Target, a bacterial SRPBCC family protein: MRQHEFTVDLPHSARRLWALFQRYDLWKEYAPAVLDVEIVYPGDAEGNGLLRRVVYPLPLGRRGESFELVKNVRANQGYDYVMLRTGLSGSMTLEPLGPNRTRLRFRETFHMTKPWLRWLEGPIYRFINKKNEESMRGAAAWLSAHLEFRPDLIDPS

Starting minibinder, 85 residues: MDEELKEYLKEVIKAFIKKANKLIDSDDEDDKEEFKVLSEAAIFIYKVINGDLSKINLKKLKKYKTPEEMADNAKEFRKEVFKED

Structure prediction before any mutation:
Amino acid sequence: MRQHEFTVDLPHSARRLWALFQRYDLWKEYAPAVLDVEIVYPGDAEGNGLLRRVVYPLPLGRRGESFELVKNVRANQGYDYVMLRTGLSGSMTLEPLGPNRTRLRFRETFHMTKPWLRWLEGPIYRFINKKNEESMRGAAAWLSAHLEFRPDLIDPS
Amino acid sequence: MDEELKEYLKEVIKAFIKKANKLIDSDDEDDKEEFKVLSEAAIFIYKVINGDLSKINLKKLKKYKTPEEMADNAKEFRKEVFKED
């Protein structure tokens, strides 16, 4: 089992970032790797047990999908997730560094069950980390362009 | 094979995922296997309702009275209701 961690520092409060992340309908507007998000099951009032289908682009105009189960939700602090079909699991946390500065931390583990696929774990980690960083910097840019965004409009149910 | 069937199958998906979520953190190997069966079946049903509904054996589906009963028997449900294996 291999664990990988990376961080990115963003110029926004944890509260604003968290509020944006809960707006699944907005993911495709700021995250280049997201074509669509569908909520298959919304989970409990805090979002625990939520199952989402994330559609992402592949070469030659093709589309991929990821079914992601969310657990251990801690509002404004992070959550854990399991990607049901790829063997990836992990956590995302928000660490406040100041009133308008937050460190996002991703800790991820692969569960490759086929031995011949394990040589791909390093390249897969780099690809995933790049996509996560692009999405989080996109989120930060979106928030900077939308000062009117109000966290109190988030619907947790 | 219409919107009514799709809406009912969405309720079945919810029942499967609700039960799977009760098992997600268990250390018991039987619970881990049941979690995989439930989650994989839920994904499969989701893809069927967004694709080819003809894969559903309606006669076998009607054998079950509730989505919860289907979730309690997820392995058998998947084998009987879908035309693959």

The site lay mostly on the target's β-strands. It offered nonpolar and aromatic side chains (Val40, Tyr41, Leu51, Phe67, Leu69, Val82 and, in a loop, Leu84) alongside charged ones (Glu38, Arg53, Glu65, Lys71, Arg85). The binder faced it with its first two helices and the loop between them.

All structures and binding effects here were predicted, and none of these binders was made or tested. Each candidate was built on and compared with the working design, the best so far. Mutations always refer to the binder.

## Candidate 1: K18Q

Lys18, in the first helix, only grazed the target's Tyr41. With glutamine there, the candidate ranked better and became the working design. Gln18 hydrogen-bonded to Tyr41, suggesting that a neutral amide suited this tyrosine more than the longer, charged lysine did. The gain came even though binder Tyr46 stopped packing against target Arg53.

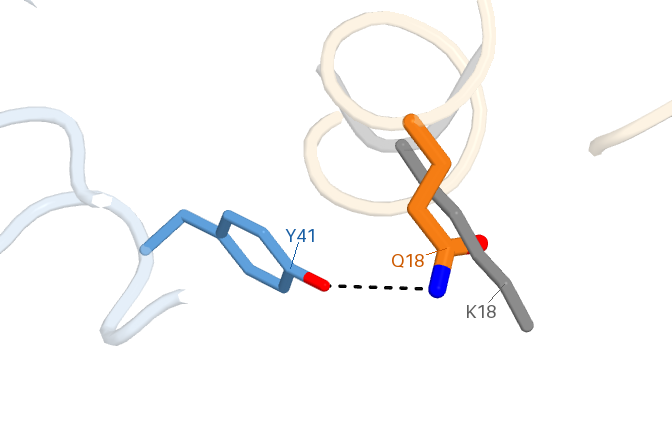
K18Q beside target Tyr41, with the old side chain gray, the new one orange and target residues blue. Here and below, any dashes link polar atoms that lie close in one sampled model; the description keeps to bonds found in a majority of the models.

## Candidate 2: N21H

Asn21, also in the first helix, rested against the target's Gly49 and hydrogen-bonded to its backbone. Histidine left the ranking essentially unchanged and was not adopted. His21 lay against Asn48 and Gly49, while Gln18 added packing on Tyr41. The extra contact may have just offset the missing hydrogen bond.

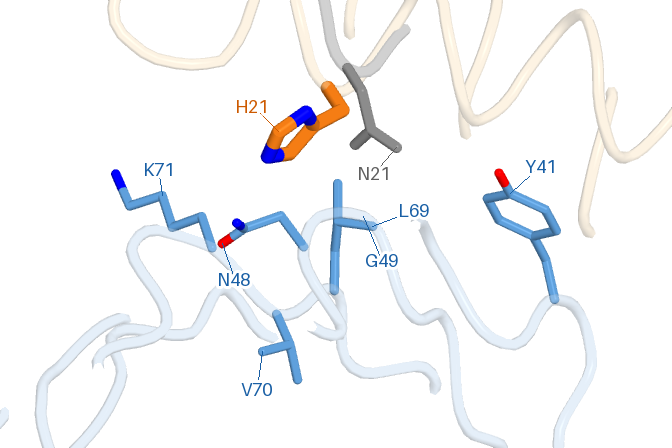
N21H with target Tyr41, Asn48, Gly49 and Leu69.

## Candidate 3: N21H and Y46L

The swap at Asn21, next to target Gly49, was paired with one in the second helix, where Tyr46 hydrogen-bonded to target Glu38 and touched Val40 and Phe67. The predicted loss was large, and no reliable binding arrangement emerged. Since N21H alone had been neutral, suspicion fell on leucine, which has neither tyrosine's broad ring nor its hydroxyl.

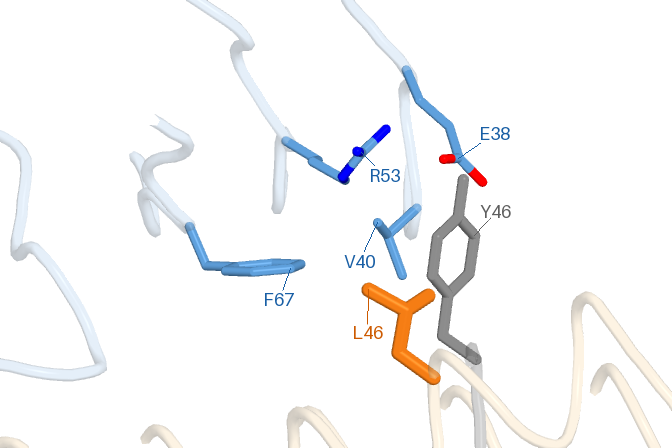
Y46L with target Glu38, Val40, Arg53 and Phe67.

## Candidate 4: I24V and D25N

Ile24, at the end of the first helix, sat against target Leu69 and Lys71, and Asp25, in the loop, formed a salt bridge with that lysine. This candidate ranked worse. Val24 kept the same partners, but neutral Asn25 offered Lys71 only a hydrogen bond. Losing the charge pair was a plausible cause, though the mutations were not separated.

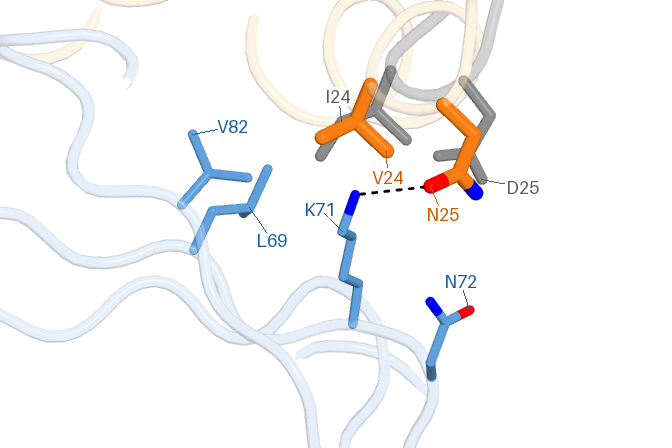
I24V and D25N with target Leu69, Lys71, Asn72 and Val82.

## Candidate 5: I24Q and D25W

Here Ile24, which touched target Leu69 and Lys71, became polar, and Asp25, the lysine's salt-bridge partner, became bulky and aromatic. A large predicted loss followed. Both new residues leaned on Lys71, but neither could complement its charge, and Gln24 missed Leu69. Either change could have contributed.

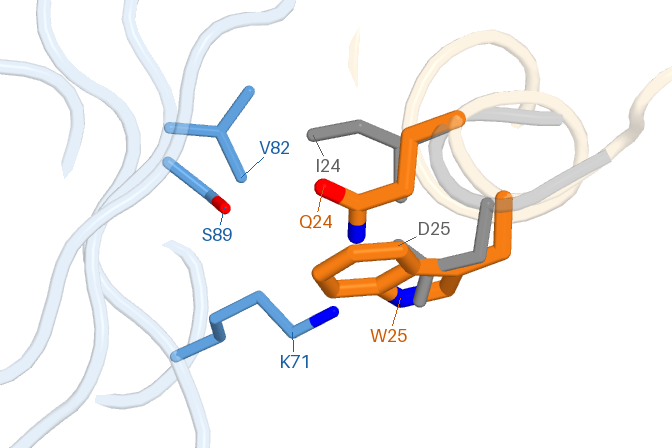
I24Q and D25W with target Lys71, Val82 and Ser89, the old binder overlaid on the new pose.

## Candidate 6: D25E and I43L

Both mutations were conservative. Asp25 had paired with target Lys71, and Ile43, in the second helix, had nestled against Phe67 and Leu84. The candidate ranked far worse, and its placement on the target was uncertain. Side-chain length or branching may have mattered, but there were no dependable contacts to show at which position.

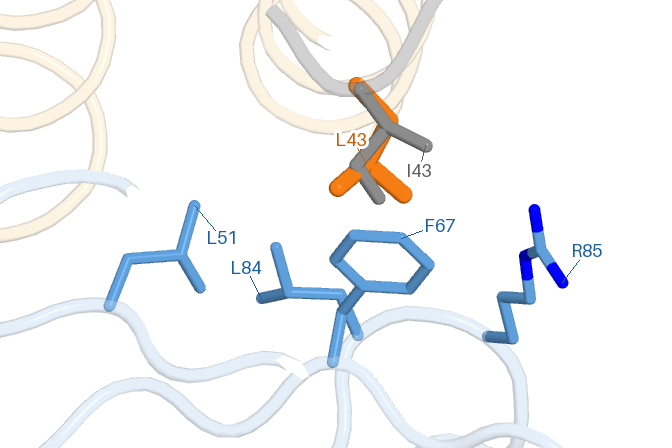
I43L with target Leu51, Phe67, Leu84 and Arg85.

## Candidate 7: I24Q

This time Ile24, the neighbor of target Leu69 and Lys71, was changed alone. The result was a large predicted loss. Gln24 hydrogen-bonded to Lys71 and Ser89 and touched Val82, but left Leu69. The binder also shifted, with Ile17 reaching Leu69 and Leu84 and Lys47 leaving Phe67. New hydrogen bonds apparently could not replace nonpolar packing here.

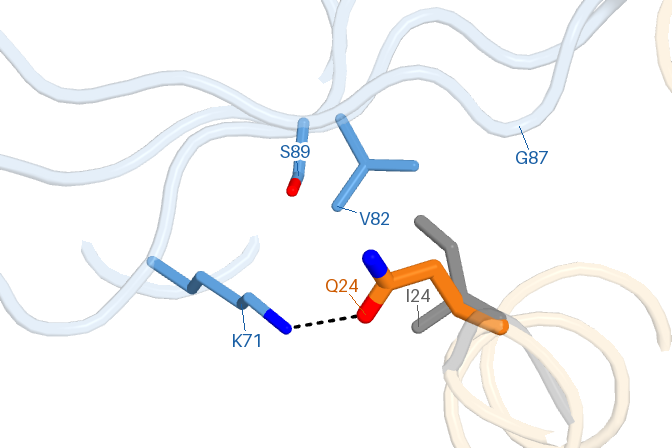
I24Q with target Lys71, Val82, Gly87 and Ser89, the old binder overlaid on the new pose.

## Candidate 8: I13W and F35I

Ile13, in the first helix, just brushed target Val40, while Phe35, in the second, lay on Leu69 and Leu84. The pair ranked far worse, and the complex could not be modelled with confidence. Tryptophan may have crowded the interface, or isoleucine may have covered the leucines too poorly.

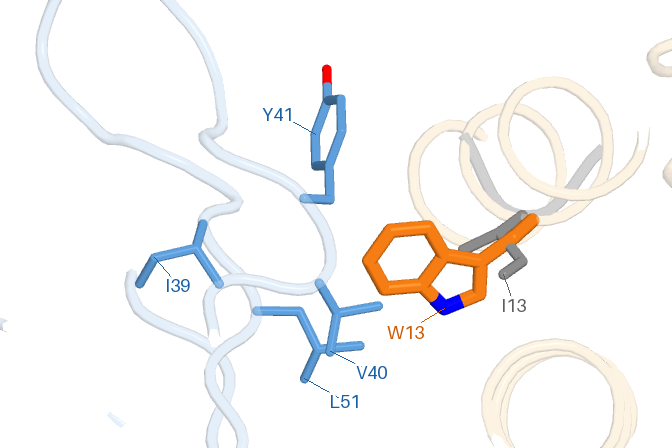
I13W with target Ile39, Val40, Tyr41 and Leu51, the variant overlaid on the earlier pose.

## Candidate 9: N21H and K47E

The replacement of Asn21, which bonded to the target's Gly49 backbone, was combined with a charge reversal in the second helix. Lys47 had touched target Phe67 and paired with Glu65, but sat near the positive Arg85. A predicted gain made this the working design.

Glu47 formed a salt bridge with Arg85, at the price of lying near Glu65. His21 again met Asn48 and Gly49, and binder Ile13, Gln18 and Phe35 gained packing on Val40, Tyr41 and Val82, respectively. Because N21H alone had made no difference, the reversal probably drove the gain, with Arg85 seemingly the more useful partner.

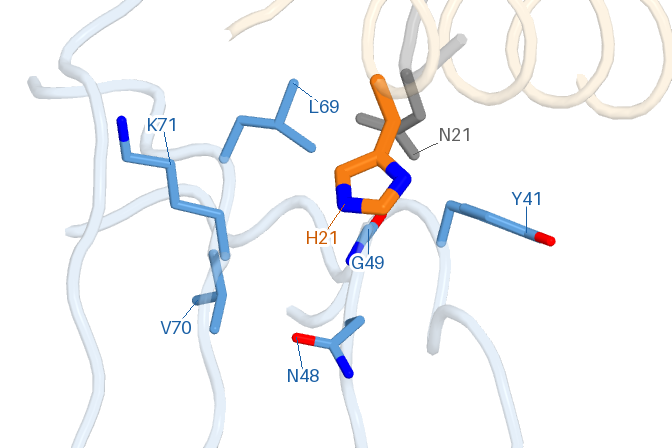
N21H with target Tyr41, Asn48, Gly49 and Leu69.

## Candidate 10: Y46F

Tyr46 now packed against target Glu38, Val40, Arg53 and Phe67, and still hydrogen-bonded to Glu38. Removing its hydroxyl brought a predicted loss. Phe46 kept all that packing, which pointed to the hydrogen bond as the missing contribution. Elsewhere, binder Ile13 slipped from Val40 and Phe35 from Val82.

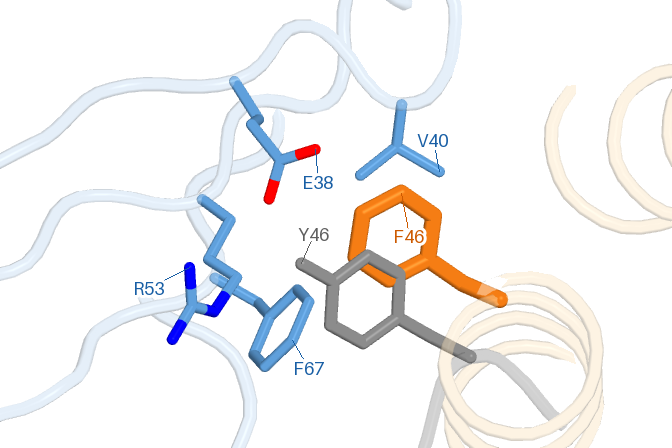
Y46F with target Glu38, Val40, Arg53 and Phe67.

## Candidate 11: H21Q and Y46F

His21 lay against target Asn48 and Gly49, and Tyr46 supplied the bond to Glu38. Changing both ranked far worse. Phe46 again lacked that bond, and binder Phe35 left Val82. Gln21 touched Gly49 and hydrogen-bonded to the Asn48 backbone. The drop exceeded that of Y46F alone, suggesting an added cost from glutamine that its contacts did not explain.

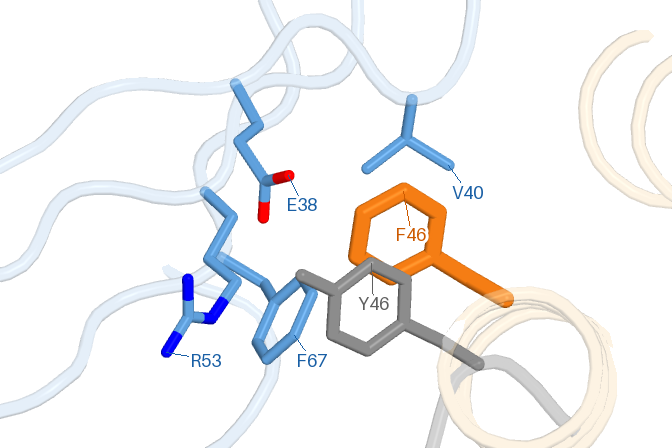
Y46F with target Glu38, Val40, Arg53 and Phe67.

## Candidate 12: Y46F and E47Q

These mutations removed the hydroxyl that met target Glu38 and the charge that paired with Arg85 near Glu65. The candidate ranked worse. Phe46 lost the hydrogen bond and its contact with Arg53, and Gln47 scarcely reached Arg85. Y46F alone had given a comparable loss, so the cost of neutralizing position 47 remained unclear.

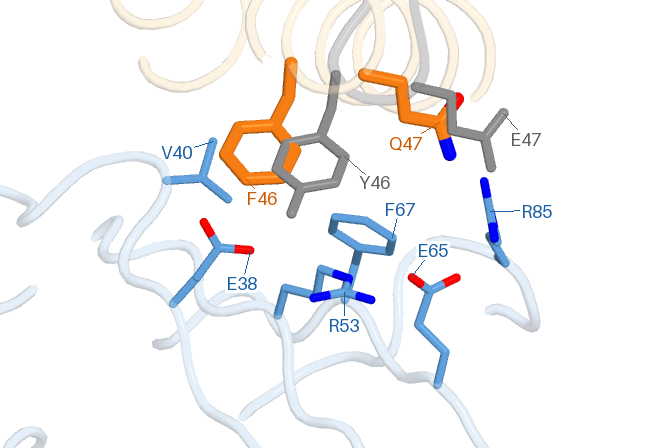
Y46F and E47Q with target Glu38, Arg53, Glu65, Phe67 and Arg85.

## Candidate 13: K14I and H21Q

In the first helix, Lys14 rested on target Tyr41, and His21 on Asn48 and Gly49. Replacing them produced a large predicted loss. Ile14 still met Tyr41, but Gln21 only skimmed its neighbors, while binder Ile17 lost Tyr41 and Phe35 lost Leu69. The interface seemed to loosen, casting further doubt on Gln21 without clearing Ile14.

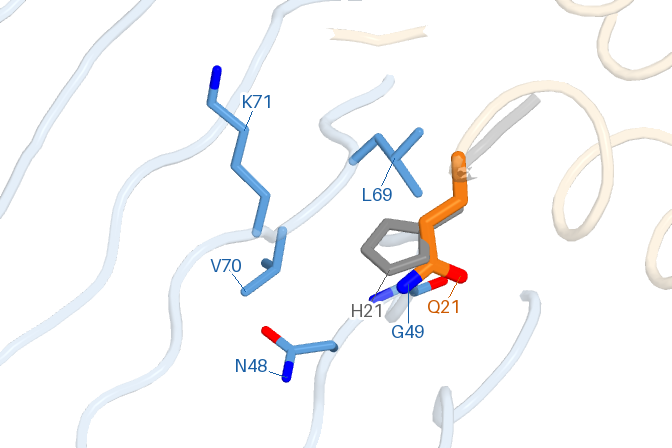
H21Q with target Asn48, Gly49, Leu69, Val70 and Lys71.

## Candidate 14: I24V and S39G

Both side chains shrank: Ile24 had contacted target Leu69, Lys71 and Val82, and Ser39, in the second helix, had touched Leu84. This candidate ranked better and took over as the working design. Val24 retained its partners, while Gly39 hardly met Leu84. Less bulk may have let the helices settle more comfortably, but the contacts showed no clear cause, and neither mutation was tried alone.

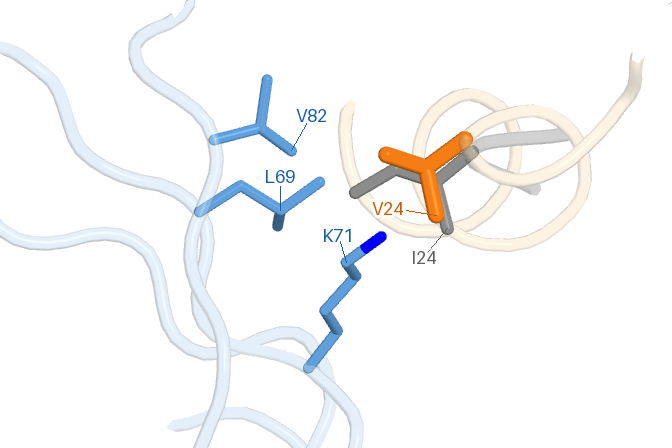
I24V with target Leu69, Lys71 and Val82.

## Candidate 15: I13V and D25V

Ile13 made only glancing contact with target Val40, whereas Asp25 held the salt bridge to Lys71. With valine at both positions, the predicted loss was large. Val13 remained marginal, Val25 found no stable partner, and binder Val24 came away from Leu69. Losing the charge pair was the likelier cause.

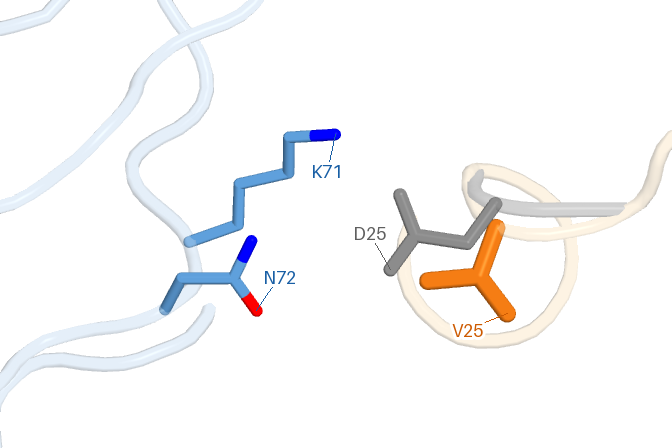
D25V with target Lys71 and Asn72.

## Candidate 16: F35Y

Phe35 spanned target Leu69, Val82 and Leu84. Given a hydroxyl, it ranked worse. Tyr35 kept only Leu84, and binder Tyr46 stopped packing against Glu38. The polar group probably fitted poorly on this nonpolar patch and displaced the ring.

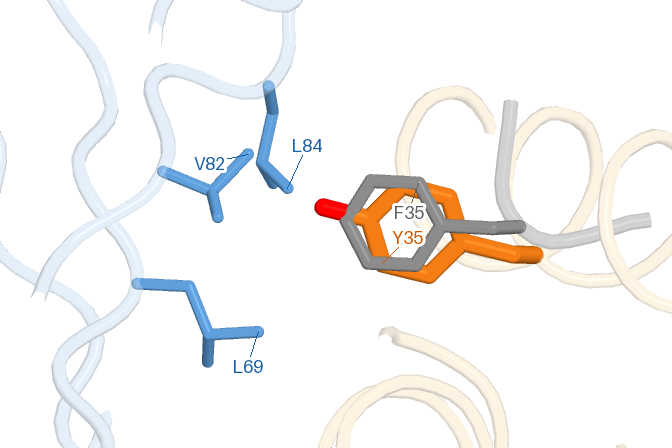
F35Y with target Leu69, Val82 and Leu84.

## What the predictions favored

Candidate 14 was the best overall, carrying K18Q, N21H, I24V, S39G and K47E. It ranked far better than the start, with a confidently predicted interface.

Final sequence: MDEELKEYLKEVIKAFIQKAHKLVDSDDEDDKEEFKVLGEAAIFIYEVINGDLSKINLKKLKKYKTPEEMADNAKEFRKEVFKED

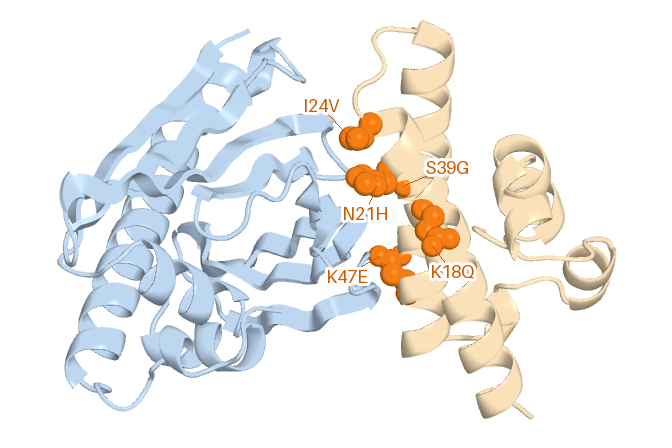
The final complex, with the target pale blue, the binder pale orange and side chains that differ from the start as orange spheres.

The predictions favored nonpolar cover for the target's nonpolar surface: a small branched residue at binder position 24 and phenylalanine at 35 over Leu69 and Val82. Ile43 lay on Phe67 and Leu84, and Ile17 and Lys14 on Tyr41, though none of these three was varied alone. Glycine at 39 helped or was at least tolerated alongside Val24.

Around that core, they favored matched polar groups on the binder: Gln18 for Tyr41, Tyr46 with its hydroxyl for Glu38, Asp25 for Lys71 and Glu47 for Arg85. Histidine or asparagine served at 21.

The clearest things to avoid were glutamine at 24, tyrosine at 35 and removal of the hydroxyl at 46. Glutamine at 21 and every replacement of Asp25 also accompanied predicted losses, although always together with another mutation.